Side-chain changes in a minibinder against a phage late control D family protein

The surface covered by the binder consisted of an exposed β-strand near the target's C-terminus, the loops beside it, and a neighbouring patch rich in charged residues. The target was a phage late control D family protein from Selenomonadaceae, possibly a single domain of it, and the binder was 78 residues long. None of the designs was made or assayed, so all structures and binding effects are predictions.

Target sequence: VKKNRTWDNISIWKCADDIAKENGIACEWYCTDNPNLDHVEQSDESDLEFLRKVVKDAGFCLKIATDKIIIFDEESQEKEKETFTFSRPGAEKEDNQEENEQEKIEKFLSYKAVAKTRDTYKACHVKYKKGKEKKVIEATFTAPDKTDGKTLEINEQVENVAEAERLARKKLREKNKDEVTASFTLYGDLNFSAGLLVKLENFGKFDGKYIITKANHKLGGGYTTSLDLRRCLNGY

Starting binder sequence: QVKFIVRFEKMSPEQKKELKEFVKYFGLHLSPKGIIYIDNNIIFTDGLDDDDEDYKENHRFFELLKALVKQGLFKIVQ

Computed backbone of the complex, before any changes:
Amino acid sequence: VKKNRTWDNISIWKCADDIAKENGIACEWYCTDNPNLDHVEQSDESDLEFLRKVVKDAGFCLKIATDKIIIFDEESQEKEKETFTFSRPGAEKEDNQEENEQEKIEKFLSYKAVAKTRDTYKACHVKYKKGKEKKVIEATFTAPDKTDGKTLEINEQVENVAEAERLARKKLREKNKDEVTASFTLYGDLNFSAGLLVKLENFGKFDGKYIITKANHKLGGGYTTSLDLRRCLNGY
Amino acid sequence: QVKFIVRFEKMSPEQKKELKEFVKYFGLHLSPKGIIYIDNNIIFTDGLDDDDEDYKENHRFFELLKALVKQGLFKIVQ
């Protein structure tokens, strides 16, 4: 159902919660902050189309579940505890391995991991000159987990320093988040969903904490689950 | 060959309605004994963001499937 309406001076959480209540569903919120929307328009678009736009522009993710919507940012989700541990098949267990409560999986149909060698940055600098006010609005965000590297330069419209900081952080994450990725194909298991965290152990330099970005469950010629993972960033 | 084993008679009227919609959407056939044979591939895709109108129904049916499996009303068998 397409609608035309306007929101003014409302936080994203409140806007989403109001829409969820109108539709008889819950709104769950797992974000590091709650930006204010000075003015946004829902113009000839459904509530879902509108929320996707608003949530995406703020750098958040939107998922639809039974009887609720879930809005989260990737940084907050990446801080959650791992639900699964994937261990390389046939790897010898280390004597000093910590006890862990996550479900451990050691049997895979296939897997691979990739690290990219370029297009990562240490920092992002956002700059915008407001012609009317003859004012320069700028901010720089620096990745806390990097000691060197180049700075990404962004010249996009922002209304204040806080917006510039958010944009710088968002753009840096967008550039760096796919630095290390992995793919796994497993025997079918509906418990795997995007957003869940996985610890990789016994995969050498690819060890670490990963977030599932995509899960494909295929039923037909067999029952398999394919997962796309990326290694979590730290501090942004 | 993949099949679904369904305890249809133990489902609520609303669950029965939703299951019938699921069956119709994927062009499946539910036998009187509660068996659905899968002749074509069914793929559910779950990502960090939903962004496609066509995935609304696919995602809704994916969530239904997960809920029914958790309740012991639906089983996927190879």

In the starting model, the binder's third strand paired with the target strand, its I42, F44 and D46 forming backbone hydrogen bonds with target L219, H217 and A215. F62, L65 and K66 of the binder's second helix lay against target L190, while the binder's terminal segments met target L219 and Y223. Each variant was built on the best design so far and compared with it.

The first variant combined F44Y and H59N, and the predicted effect was negative. On the binder's pairing strand, Y44 kept the contacts of phenylalanine with target H217 and L219, but brought a hydroxyl to a partly nonpolar site. In the second helix, N59 lost the histidine's hydrogen bond to the backbone of target I64. Either change could have been responsible.

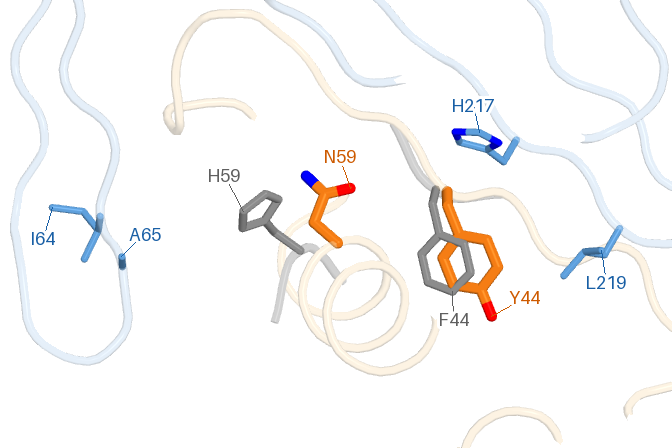
F44Y and H59N with target I64, A65, H217 and L219; in the close-ups, old side chains are gray, new ones orange and target residues blue. Here and below, any dashes link polar atoms that lie close in one sampled model; the text goes by what most predictions agree on, which may be fewer bonds.

I42V with R60K made no appreciable predicted difference, and neither was retained. Binder V42 preserved the backbone bond to target L219 and also touched that residue, while K60, in the second helix, only grazed target T66. Valine, β-branched like isoleucine, plausibly suited the strand equally well.

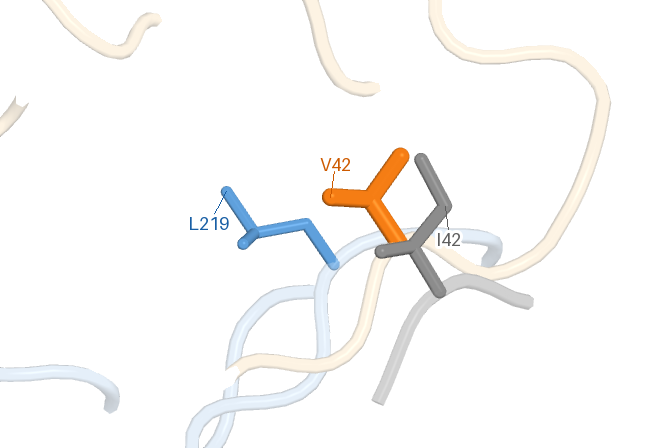
I42V beside target L219.

E14K, F22M, L48T and E63Y together produced a predicted gain. In the loop following the pairing strand, binder T48 kept the backbone bond to target T213 but gave up leucine's contacts with target F72, E74 and A194. Binder positions 14 and 22 had no steady target contact, and position 63 remained marginal. Elsewhere, binder I38, I43 and F62 gained contacts with target L219, N216 and S193, respectively, although binder D46 lost its salt bridge to target K63. The binder may have settled differently along the strand, but no single change could be credited. All four were carried forward in the new best design so far.

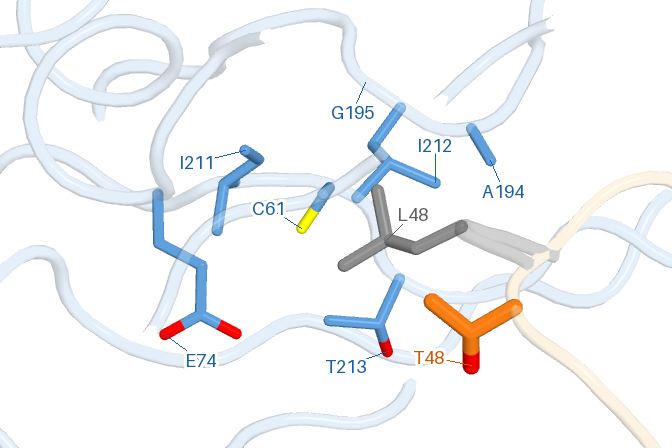
L48T with target C61, E74, A194 and T213.

A large predicted loss followed from N41F and F62N. Binder F41, in the loop before the pairing strand, gained contacts with target K218 and G220. Binder F62, however, had rested against target L190, S193 and H217, and the small, polar asparagine scarcely reached that patch. Removal of the ring seemed the likelier cause.

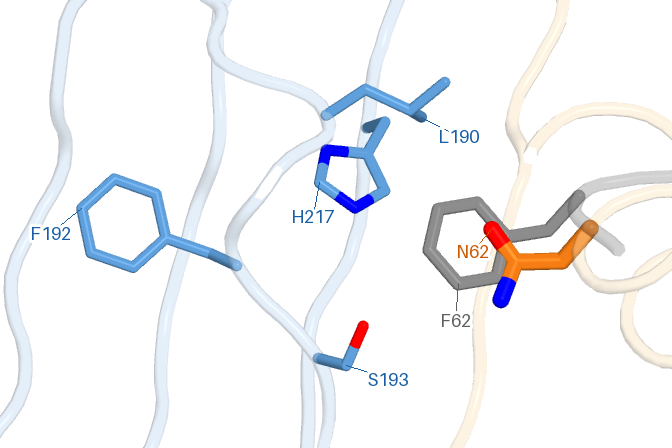
F62N with target L190, F192, S193 and H217.

For I42V, F62N, K66H and V69D, the predicted effect was negative. Binder H66 kept the hydrogen bond to target S193 and added one to the backbone of target L190. Yet N62 again left its patch mostly uncovered, D69 brought a charge near that leucine, and binder L65 and I76 lost contact with it. V42 kept only its backbone bond. The new polar bond apparently could not make up for poorer nonpolar coverage.

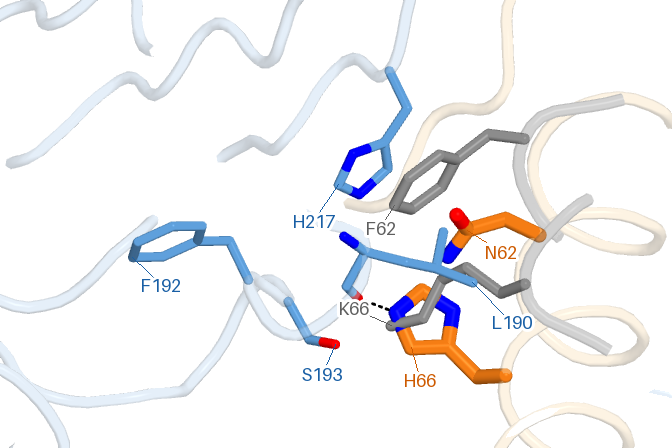
K66H and F62N with target L190, S193 and H217.

The pair I38K and F44M gave a large predicted loss. Both original binder side chains, one in a loop and one on the pairing strand, had lain against target L219, and neither replacement did so. The backbone bond from M44 to target H217 survived, suggesting that strand pairing needed the support of hydrophobic side chains.

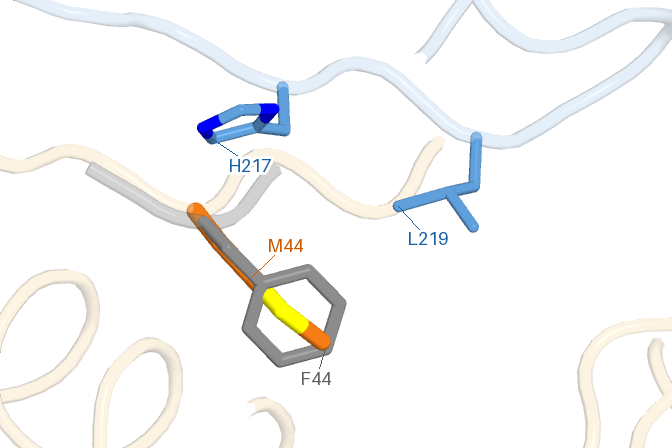
F44M with target H217 and L219.

N41L, I43D, F44S and D50W had a strongly negative predicted effect. The binder could not be placed reliably, so its new contacts were unknown. Its I43 had touched target N216 and K218, and its F44 target L219, whereas positions 41 and 50 had been peripheral. Aspartate and serine offer less nonpolar surface and favor strands less, which may have undermined the pairing.

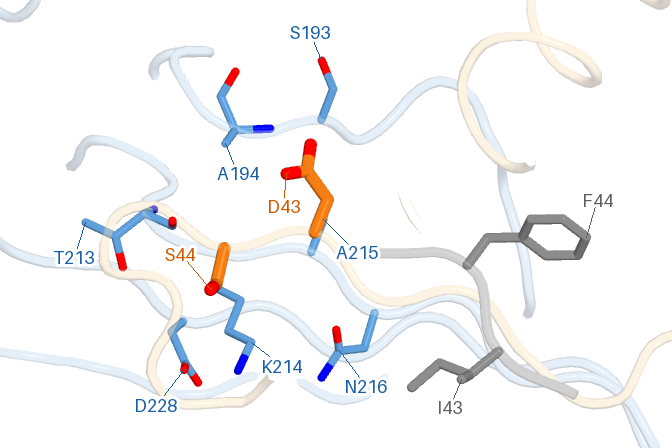
I43D and F44S laid onto the earlier design's pose, with target A194, K214, A215 and N216.

Combining N41D, T48L, Y63F and K66R led to a predicted loss. Binder D41 formed a salt bridge with target K218, L48 regained contact with target F72 and A194, and R66 kept the bond to target S193, while F63 stayed marginal. Binder I38 lost its contact with target L219, but the contacts otherwise looked richer and did not explain the result.

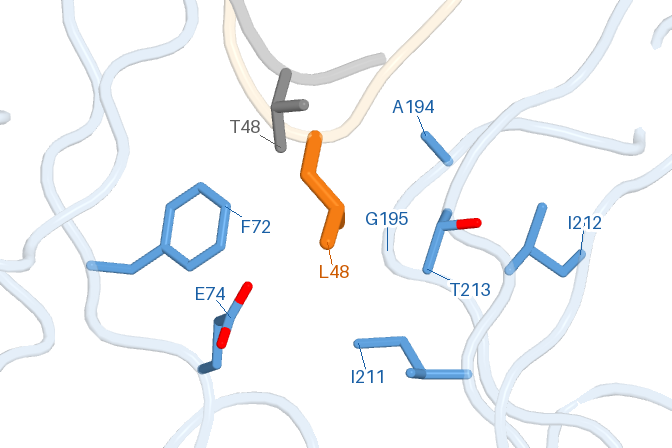
T48L with target F72, E74, A194 and T213, the old binder laid onto the new pose.

Combining G47S and R60K led to a predicted gain. At the end of the binder's pairing strand, glycine had hardly engaged the target, whereas S47 hydrogen-bonded to the backbone of target T213. Binder T48 added a bond to the same backbone and touched target A194, and binder T45 regained contact with target K214. Position 60 had no steady contact before or after, so the serine was the more plausible contributor, although it was never tried alone. Both changes were kept in the new best design so far.

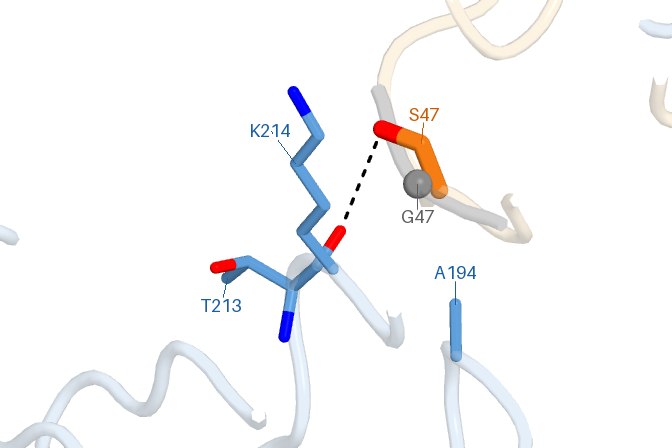
G47S with target A194, T213 and K214.

The predicted effect of I43M, F44Y, T45V and F62W was strongly negative, and no dependable binding arrangement emerged. Two β-branched strand residues and two phenylalanines of the binder had been replaced at once. Valine could not reproduce the side-chain hydrogen bond of binder T45 to target N216, and tryptophan may have been too bulky between target L190 and H217, but neither explanation could be checked.

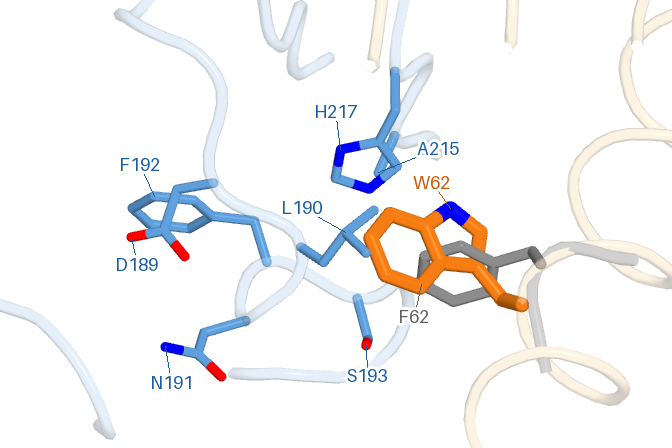
F62W laid onto the earlier design's pose, with target L190, S193, A215 and H217.

F44Y, D51E, F62I and K66E amounted to a predicted loss. Binder E51 gained salt bridges with target R52 and K56, while Y44 and E66 preserved the contacts of their predecessors. Binder I62, however, lost target L190 and S193 and only brushed H217. Hydrophobicity alone seemed insufficient there without the shape and reach of phenylalanine.

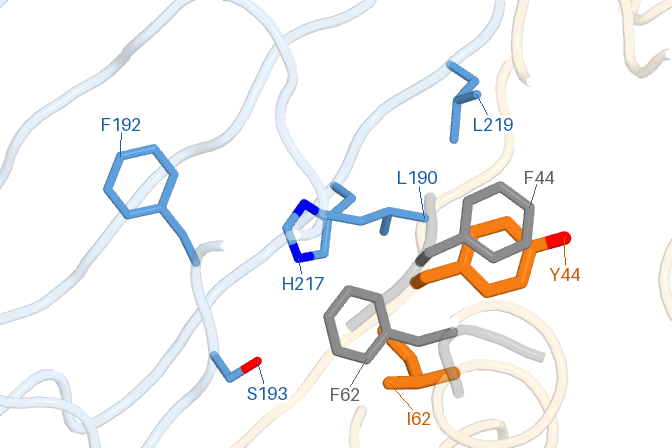
F44Y and F62I with target L190, S193, H217 and L219.

With N41Q, I43P, T45V and D54Y, the predicted loss was large. Binder Q41 reached target K218, but P43 lost isoleucine's close contacts with target N216 and K218, and proline generally distorts strands. Binder V45 touched target N216 without hydrogen-bonding to it, and Y54, in the second helix, lost the aspartate's salt bridge to target K214. Any of these losses could have contributed.

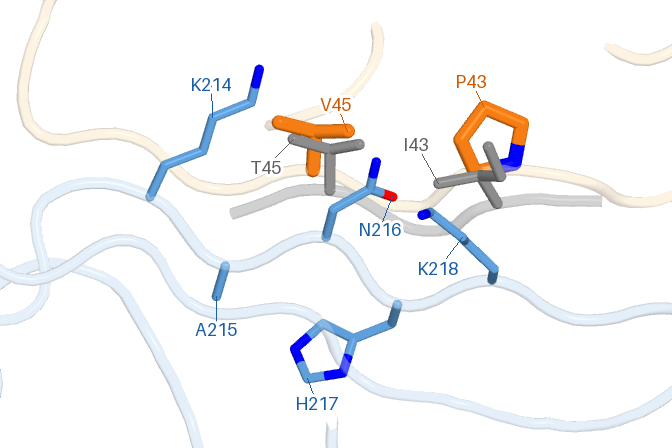
T45V and I43P along target K214 to K218.

I42A, D46N, D50Y and D51Q also brought a large predicted loss. Binder A42 kept its backbone bond but lost side-chain contact with target L219, while N46 retained the bonds to target A194 and A215. Binder Y50 traded a salt bridge with target R52 for contacts with target F72 and Q77, and Q51 made little contact. Removing three acidic groups near a basic surface was probably unfavorable, and the added bonds from binder S47 and T48 to target T213 disappeared as well.

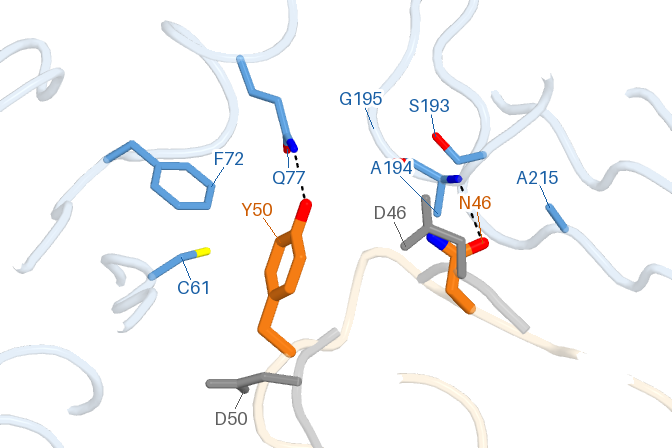
D46N and D50Y with target F72, Q77, A194 and A215.

Introducing S47L and D52N had a negative predicted effect. Binder L47 touched target K214 and bonded through its backbone to target K63, but lost serine's bond to target T213. In the following loop, binder N52 lost the aspartate's salt bridge to target K214, and the bridge from binder D54 went too. These polar interactions appeared to be worth more than the leucine's new contacts.

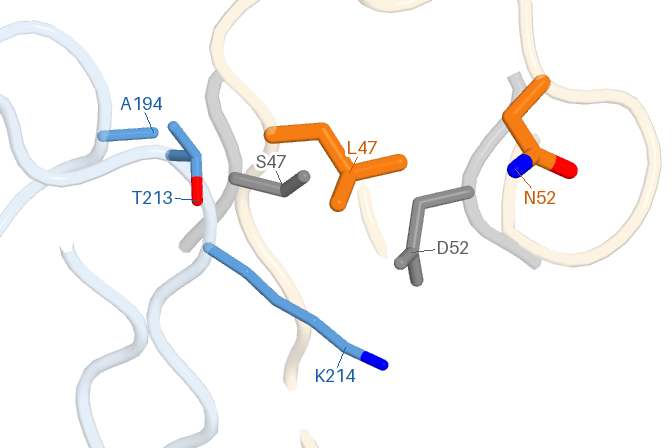
S47L and D52N with target A194, T213 and K214.

N40F with D54S resulted in a large predicted loss. Binder loop position 40 remained at the fringe of target L219 and G220, whereas S54 could not sustain the salt bridge to target K214. Binder D50 also lost its bridge to target R52, and binder I42 its side-chain contact with target L219. The acidic segment may have depended on D54, although an exposed phenylalanine could also have been costly.

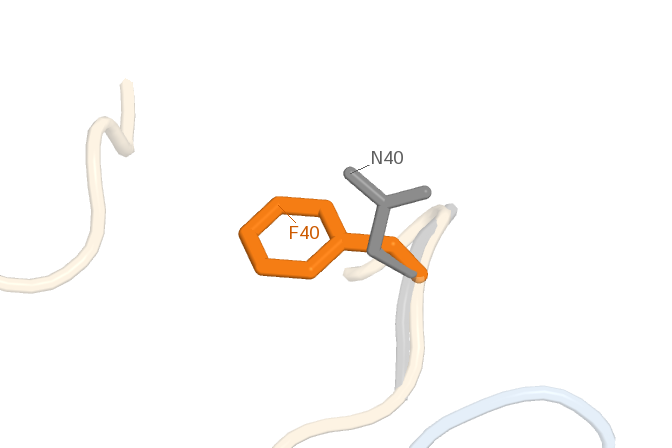
N40F, with no target residue near enough to be drawn.

For F44A, D52F, L65F and K66L, the predicted effect was strongly negative, and the binder's position was too uncertain to assign contacts. The changes removed the ring beside target L219, a salt-bridge partner of target K214 and a hydrogen-bond partner of target S193, and enlarged a side chain beside target L190. Their separate costs could not be resolved.

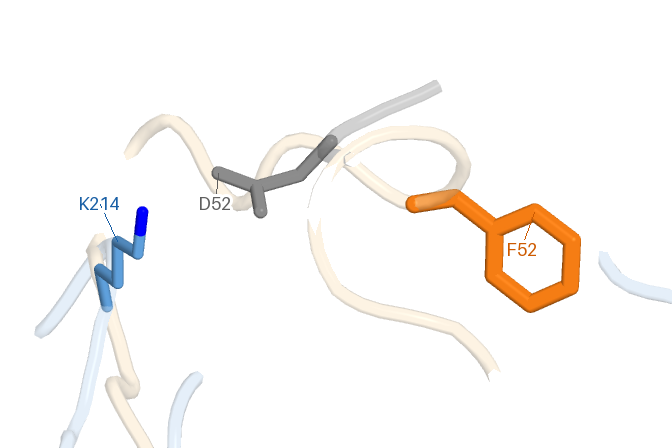
D52F laid onto the earlier design's pose, beside target K214.

I42V, D50E, K66W and I76E left the prediction essentially unchanged and were not adopted. Binder V42 kept its backbone bond, and E50 preserved the salt bridge to target R52. Binder W66 exchanged lysine's bond to target S193 for one to the backbone of target N191, lying against both residues. On the binder's fourth strand, E76 lost target L190 and L219 but kept Y223. Either these positions were tolerant, or gains and losses cancelled.

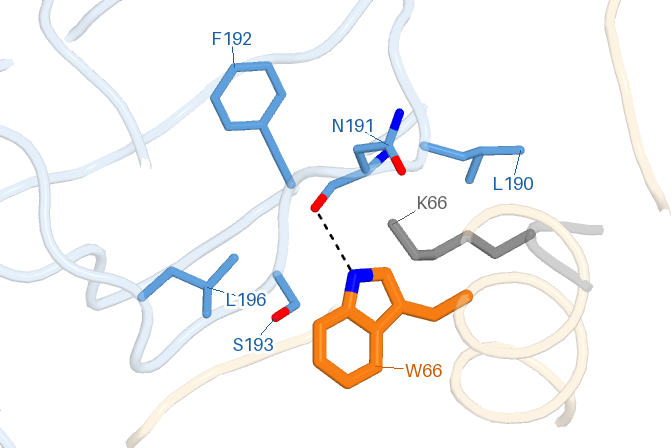
K66W with target L190, N191 and S193.

A large predicted loss came with I42W, I43S, D46W and I76D. The backbone bonds of binder positions 42 and 46 persisted, but W42 lost side-chain contact with target L219 and S43 lost target N216. Binder W46 touched target H217 and gave up the bond to target A194, while binder F62 lost target H217 and L190, perhaps through crowding. Binder D76 bonded to the backbone of target L190 but sat near the like charge of target D189.

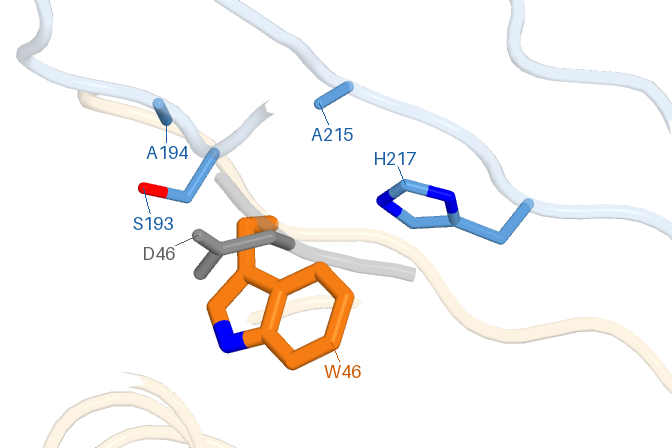
D46W with target S193, A194, A215 and H217.

The best design overall was therefore the ninth variant, carrying E14K, F22M, G47S, L48T, R60K and E63Y. It showed a large predicted gain over the start, and its interface was modelled with confidence.

Final binder sequence: QVKFIVRFEKMSPKQKKELKEMVKYFGLHLSPKGIIYIDNNIIFTDSTDDDDEDYKENHKFFYLLKALVKQGLFKIVQ

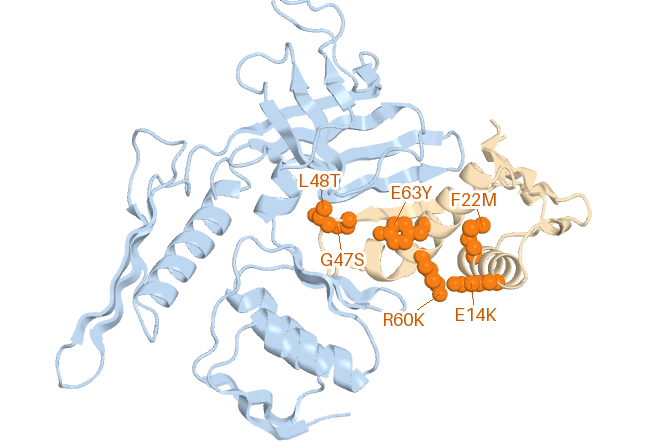
The final complex, with the target pale blue, the binder pale orange and side chains that differ from the start as orange spheres.

Because changes were always made in groups, preferences at single positions remained inferences. The predictions favored a binder strand paired with target T213 to L219, with isoleucine or valine at 42, isoleucine at 43, threonine at 45 to bond with target N216, aspartate at 46, and small hydroxyl-bearing residues at 47 and 48 to meet the backbone of target T213. They favored hydrophobic cover over target L219 and L190, supplied by binder I38, L65 and especially F44 and F62; every variant that replaced either phenylalanine gave a predicted loss. Acidic binder residues were preferred at 50, facing target R52, and at 52 and 54, facing target K214, while binder positions 66 and 76 allowed some latitude. The predictions weighed against proline or polar residues at binder position 43, bulky groups at 46 and 47, neutralizing the acidic segment, and trading nonpolar coverage of the two target leucines for additional peripheral contacts.